# Designing a nanobody against a HigA2-like protein

The target is a HigA2-like helix-turn-helix domain-containing protein.

Target sequence: MRFKHESLMKVKKILMTRVSYIINLQIRNGEKAVDLSTKYNINPTTISELKHQKLEKMSLDRLITCADKMGLEYSIGITNFNGYKTVDISLPKYDNDPVIRQIDMKRHQHKHDSSNKVTTRAV

Starting nanobody, numbered sequentially along the chain: QVQLVESGGGLVQAGGSLRLSCAASGSIGSFSFDGWYRQAPGKERELVAAISKWEVAIYADSVKGRFTISRDNAKNTVYLQMNSLKPEDTAVYYCNFLNFGSPNDDDEVYDYWGKGTPVTVSS

Computed backbone of the complex, before any changes:
């Protein structure tokens, strides 16, 4: 089975964007990456890769596994068209994603502290 | 250390267009999810549009098809083209840059907000 290169990369970018956003919001709210690793049963190396959007090191299979462990709602479709297979993904809009809605959006600080603190700046 | 400079707001007639821009300056880390929120009087701040470093764009349902977000990565600037404006689009528009911090720190996030730029759409 051969997928059109563009459609596979597009789905990876969409899914990585969502997953990375969710992780970084929780870190912004004061959670530590090690605690997210435990919470989702995703190893620490993978949490770091997701947080920093290391797309080239992440297969679609691994991204889907992470999304499932994080409780994301999504659907993936495969279409056979013109001798090519394309893949598409659908997720809830960001303002209607149940996972995002549960995250506390409170601000904790305006400046970076080098040990595990979240910094928020207003300009 | 990051300063956000918003521009492009103002008064416009219904059916008109405005282009907002938000430039990030100063000491800049990785930016991975940047865009605009808006707040009308008496209402909560809501997402309008955001864009990832891979130019994956998202929009609120109320602006989809009318607004277009884009990013100039070389200038660390995000643009919001607002067409077919309606009186219900009247609000203060805030740009937001979600910075994922240093690549070697899994517990660091910066959340930068602009001061806001008023947009008034008259009927």

All structures and effects on binding here are computed predictions, not measurements.

## CDR3 and the neighbouring loops

Round 1 combines D107I and Y112E in CDR3. The binder's Asp107 rests against target Lys32 and hydrogen-bonds to the backbone of target Ala33, while Tyr112 has no stable contact. Predicted affinity falls sharply, and the complex cannot be modelled reliably. Isoleucine cannot supply that hydrogen bond, but either mutation could be responsible.

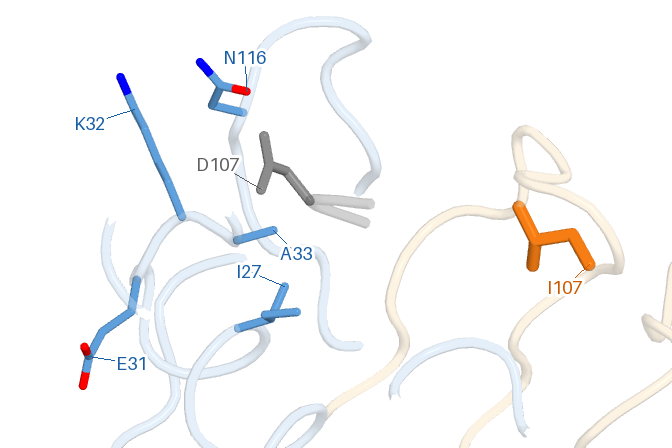
D107I overlaid on the earlier pose near Lys32 and Ala33, with the old side chain gray, the new one orange and target residues blue. Only one of the repeated predictions is pictured each time, with dashes for its possible hydrogen bonds; the description keeps to bonds found in a majority of the models.

Round 2 returns to the starting design with D107H and S32Y, the latter replacing a CDR1 serine that grazes target Gln53. Predicted affinity is lower, again without a dependable pose. Both replacements add bulk, so crowding is plausible at either site.

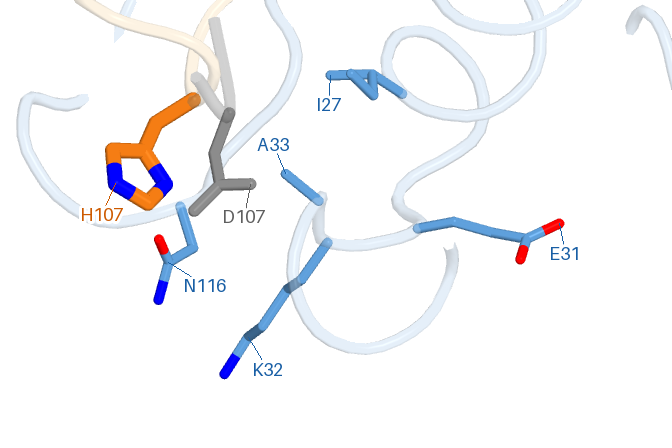
D107H overlaid on the earlier pose near target Lys32 and Ala33.

Round 3 tests S102D, at a serine that brushes target His52. Predicted affinity is essentially unchanged, and the mutation is not kept. Aspartate makes the same glancing contact, suggesting that this position contributes little.

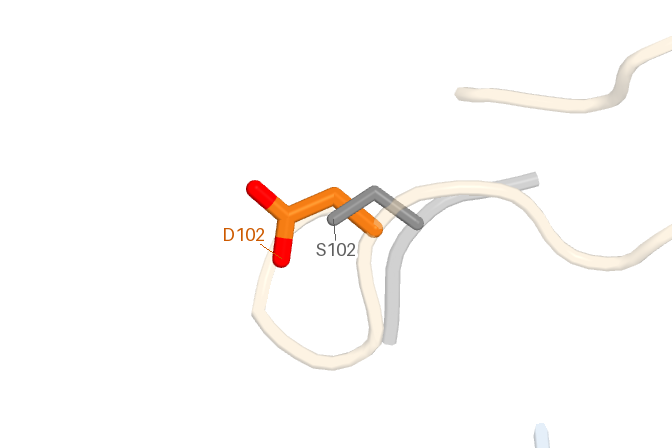
S102D, with no target residue close enough to draw.

Round 4 introduces V56R in CDR2, where valine sits against target Lys13 and Ile14. A large fall in predicted affinity follows, and the binder's placement becomes uncertain. A long, positive side chain probably suits neither the space nor the neighbouring lysine.

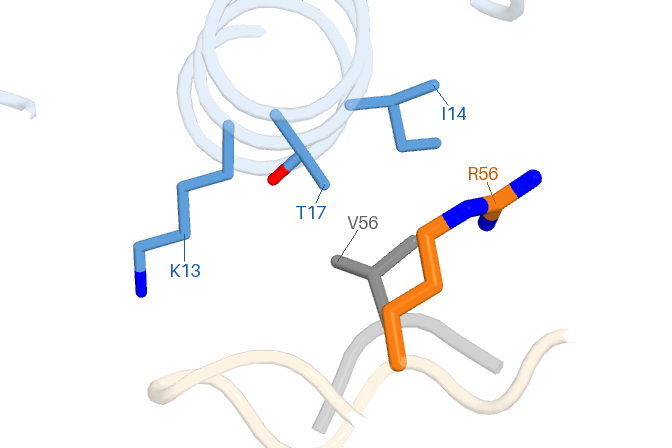
V56R beside target Lys13, Ile14 and Thr17.

## The acidic stretch of CDR3

Round 5 makes D107F alone, replacing the aspartate beside target Lys32 and Ala33. Predicted affinity is far lower, with no trustworthy pose. This isolates position 107: the starting pose seems to need aspartate's small, hydrogen-bonding side chain, whose charge may also complement the lysine.

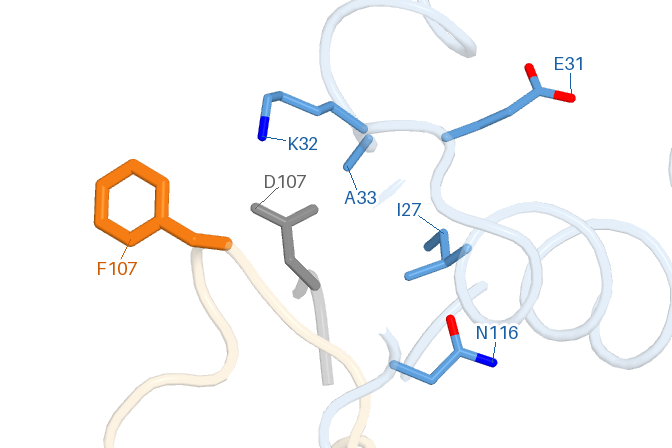
D107F near target Lys32 and Ala33.

Round 6 reverses a charge with E108R. The binder's Glu108 hydrogen-bonds to target Lys51 through its backbone. Predicted affinity falls. Arginine keeps that bond, but the pose shifts, perhaps because a positive charge is unwelcome near the lysine.

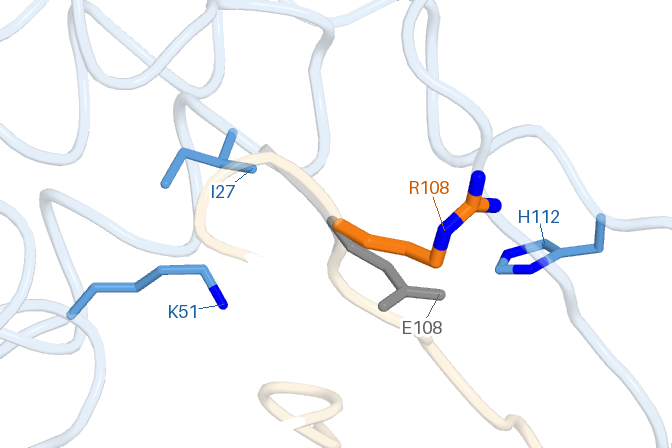
E108R near target Ile27, Lys51 and His112.

Round 7 pairs F33K with D106N. In CDR1, Phe33 lies against target Thr17 and Tyr21; in CDR3, Asp106 hydrogen-bonds to target Ser48 and His52. Predicted affinity drops steeply, and no convincing pose emerges. Putting a charge in place of a well-packed ring is the more drastic change, though its effect is not isolated.

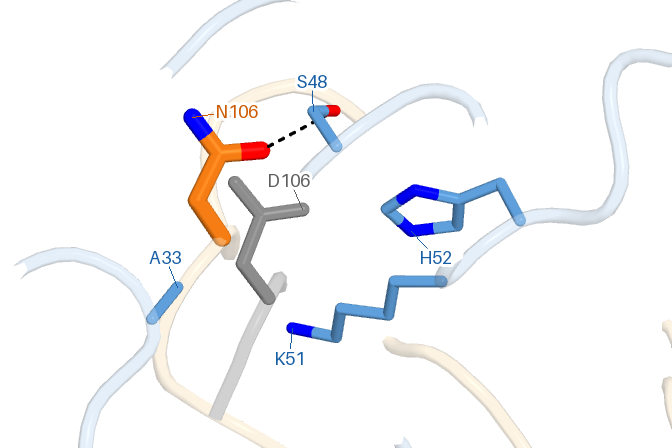
D106N near target Ser48, Lys51 and His52.

Round 8 applies D107G and E108S to the residues that bond to target Ala33 and Lys51, respectively. The result is lower predicted affinity. In a shifted pose, Gly107 only skims target Lys51 and Arg121, and Ser108 skims Thr119 and Thr120. The binder's Phe100 and Asp105 also lose backbone bonds to Lys51, so the acidic pair may help position the loop. The starting design remains the current lead.

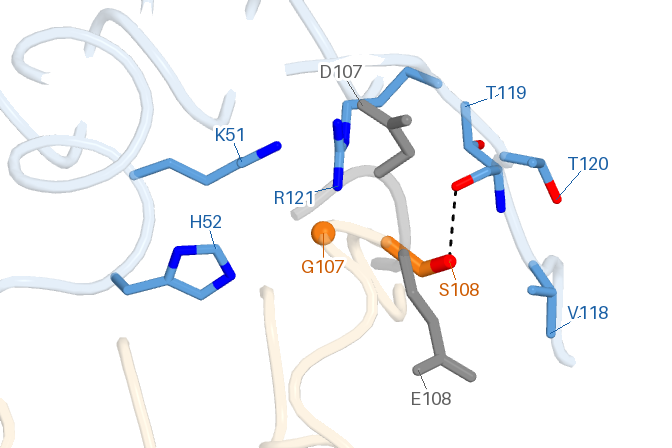
D107G and E108S near target Lys51, Thr119, Thr120 and Arg121, with the old binder overlaid on the new pose.

## The two arms of CDR3

Round 9 brings together G101P and Y112E, at positions with no steady target contact. Predicted affinity rises, and this variant becomes the current lead. Pro101 still makes no lasting contact, and Glu112 only grazes target Arg121. The pose shifts, however: the binder's Ser32 gains hydrogen bonds to target Asn24, Gln53 and the Lys51 backbone, while Trp54 loses packing against Met16 and Gln53. Proline may stiffen the loop favorably, but neither mutation can be credited alone.

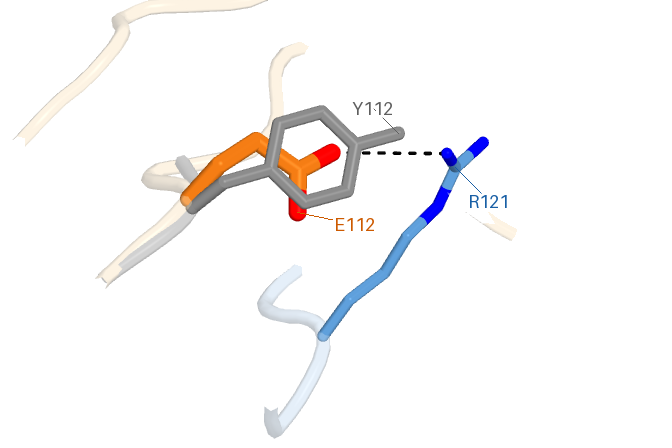
Y112E near target Arg121, with the old binder overlaid on the new pose.

Round 10 tries D111N on the new lead, where Asp111 forms a salt bridge with target Arg28. Predicted affinity is lower. Asparagine still lies against the arginine, but the salt bridge is gone. Because the two side chains have nearly the same shape, charge is the likely difference.

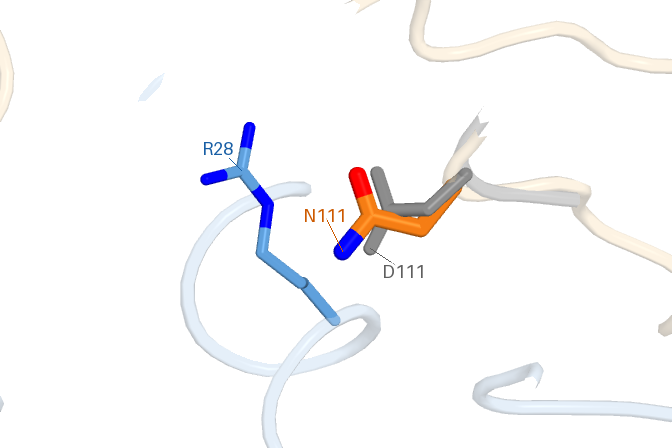
D111N beside target Arg28.

Round 11 makes V109E, at a valine that now only lightly contacts target Ile27 and Thr119. Predicted affinity falls a long way. Glutamate finds no steady partner, and the pose shifts, breaking hydrogen bonds from the binder's Ser32 to target Gln53 and from its Tyr37 to target Arg28. Valine's slight contacts hardly explain so large an effect; it may help shape the loop.

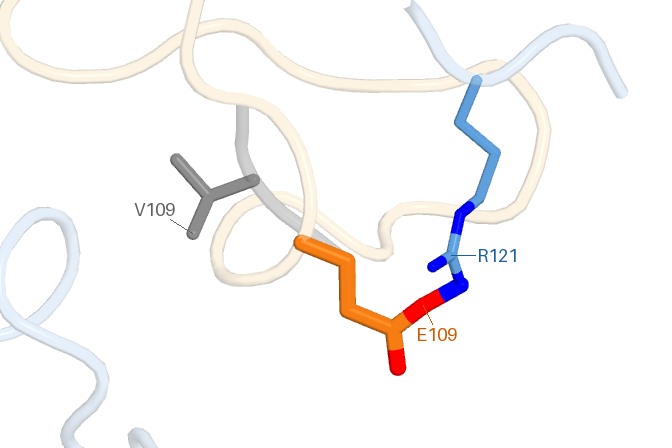
V109E with target Arg121, the old binder overlaid on the new pose.

Round 12 removes a side chain with D106G. Asp106 hydrogen-bonds to target Ser48 and His52, and through its backbone to Lys51. Here predicted affinity falls. Glycine retains only the backbone bond, and the binder's Ser32 loses its bond to Lys51. The missing side-chain bonds and added flexibility are both plausible costs.

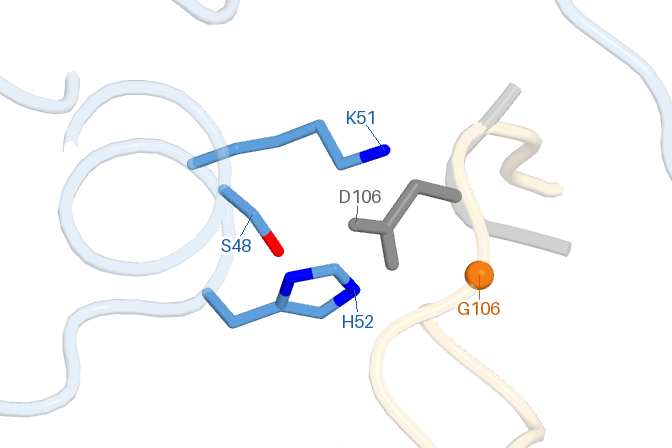
D106G near target Ser48, Lys51 and His52.

## CDR1 and CDR2 against the target's helices

Round 13 combines S32T and S52L. The binder's Ser32 hydrogen-bonds to target Asn24, Lys51 and Gln53, and its Ser52 to target Thr17. Predicted affinity comes out lower. In the shifted pose, Thr32 has no stable contact, and Leu52 touches Thr17 without a hydrogen bond. Both sites may prefer a small hydroxyl side chain, although their effects cannot be separated.

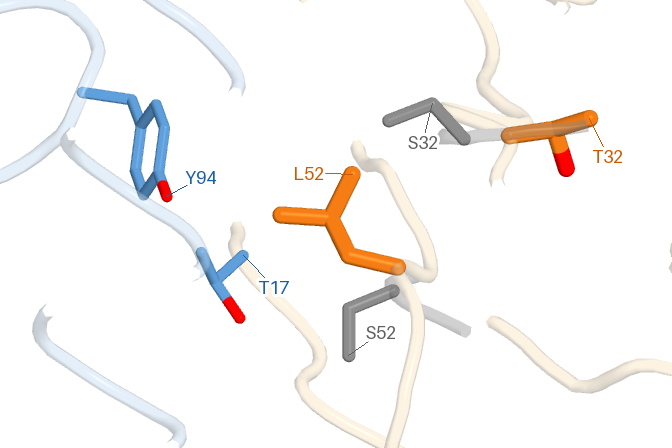
S32T and S52L with target Thr17 and Tyr94, the old binder overlaid on the new pose.

Round 14 tests W54D with Y110D. Trp54 contacts target Lys13 and Leu55 and hydrogen-bonds to the Gln53 backbone, while Tyr110 leans on target Arg121. Predicted affinity holds about level, and the lead is retained. Asp54 keeps only the Lys13 contact and Asp110 has none, but the pose shifts and the binder's Phe100 settles against target Asn24. Neither large ring seems essential, although gains may be masking losses.

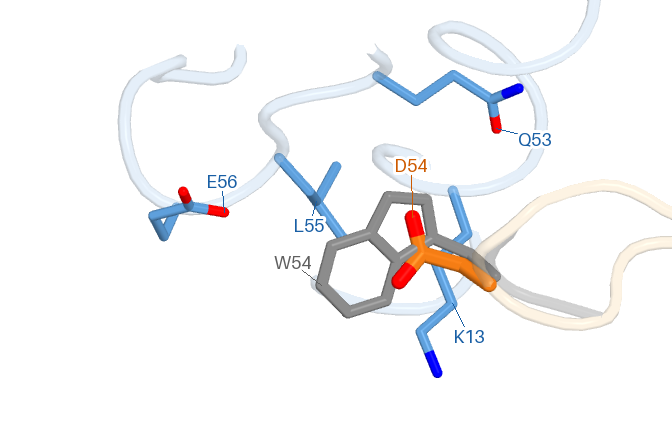
W54D near target Lys13, Gln53 and Leu55.

Round 15 introduces I58F, where isoleucine nestles against target Thr17, Tyr21 and Tyr94. Predicted affinity is much lower. Phenylalanine keeps Thr17 and Tyr21 but loses Tyr94, even as the binder's Asp61 gains a salt bridge to target Lys93. The site probably fits a branched side chain better than a broad ring.

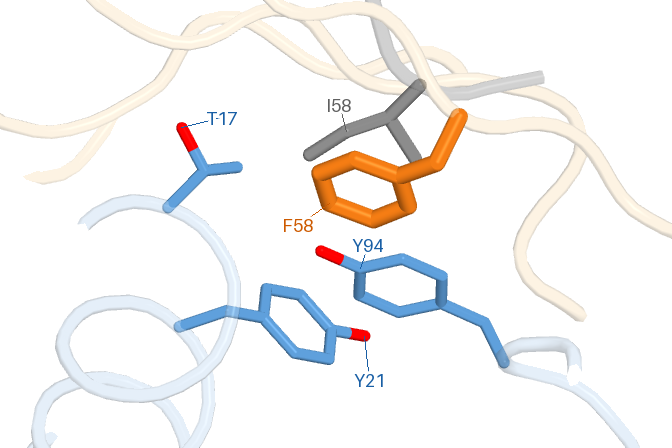
I58F among target Thr17, Tyr21 and Tyr94.

Round 16 makes W54L alone, replacing the tryptophan beside target Lys13, Gln53 and Leu55. Predicted affinity is higher, making this the current lead. Leucine cannot form tryptophan's hydrogen bond, but it fits against Lys13, Met16, Gln53 and Leu55. As the pose adjusts, the binder's Asp61 forms a salt bridge with target Lys93 and its Phe100 meets target Asn24, though Ser32 loses its Lys51 bond. A smaller hydrophobic side chain apparently seats better here.

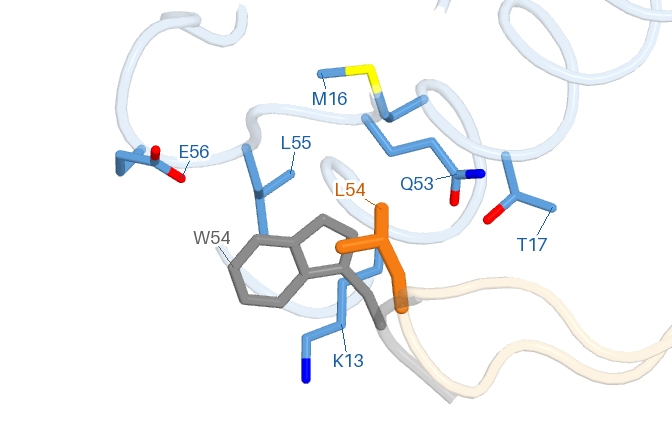
W54L among target Lys13, Met16, Gln53 and Leu55.

Round 17 pairs F33V with D106S. Phe33 now contacts target Thr17, Ser20, Tyr21 and Gln53, while Asp106 bonds to Lys51 through its backbone. Predicted affinity falls heavily. Ser106 preserves that bond, but in the shifted pose Val33 merely brushes target Arg28 and Gln53. Lost aromatic packing is a likely cause, though removing the charge at 106 may contribute.

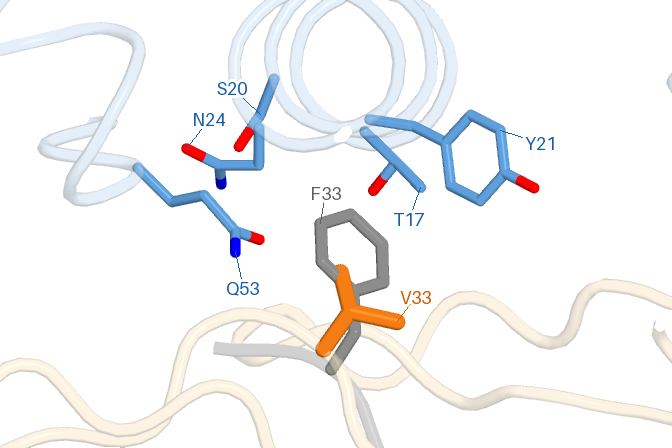
F33V near target Thr17, Ser20, Tyr21 and Gln53.

Round 18 combines V56T and Y59K. Val56 sits against target Lys13 and Thr17, and Tyr59 lightly touches target Asp95. The variant has lower predicted affinity and is set aside. Thr56 keeps only Thr17, Lys59 grazes target Tyr94, and the binder's Lys64 comes close to the like-charged target Lys93. Added polarity at 56 and added positive charge at 59 could each be unfavorable.

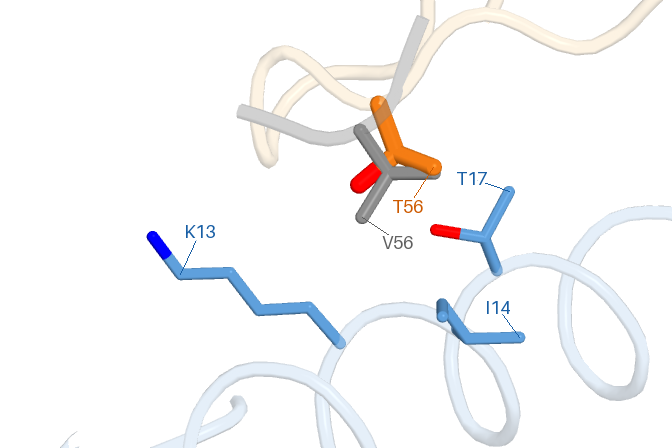
V56T near target Lys13, Ile14 and Thr17.

## The interface as a whole

The best design comes from round 16 and carries W54L, G101P and Y112E. Its predicted affinity is far higher than that of the start, and its interface is modelled with confidence.

Final sequence: QVQLVESGGGLVQAGGSLRLSCAASGSIGSFSFDGWYRQAPGKERELVAAISKLEVAIYADSVKGRFTISRDNAKNTVYLQMNSLKPEDTAVYYCNFLNFPSPNDDDEVYDEWGKGTPVTVSS

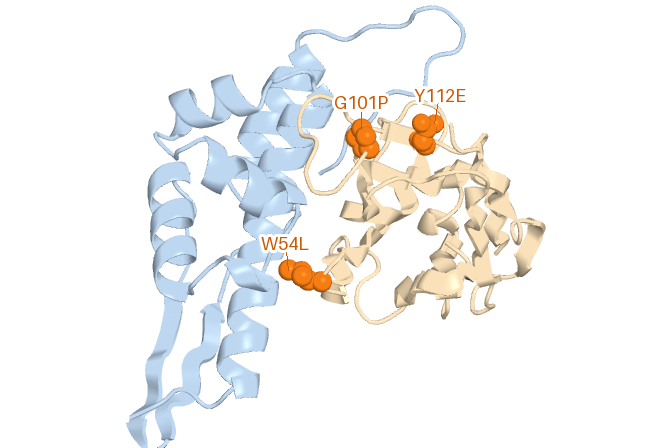
The final complex, with the target pale blue, the binder pale orange and the changed side chains as orange spheres.

The predictions favor well-fitted hydrophobic side chains along the target's helical face from Lys13 to Tyr21. On the binder, that means an aromatic ring at 33, leucine at 54, valine at 56 and isoleucine at 58. Phe100 and Val109 extend the packing to target Asn24 and Ile27.

Around these, the predictions favor specific polar partners: the binder's Ser32 for target Asn24 and Gln53, Ser52 for Thr17, Asp111 for Arg28 and Asp61 for Lys93. They also favor keeping CDR3 acidic at 106 to 108, and including Pro101 with Glu112, a pair that makes little direct contact. Support for Phe33 and the two serines comes from their contacts and from paired mutations, while Phe100 and Asp61 were never varied.

The changes to avoid are positive charge near the target's lysines, a ring at 58 or 107, glutamate at 109, and loss of the negative charge facing Arg28.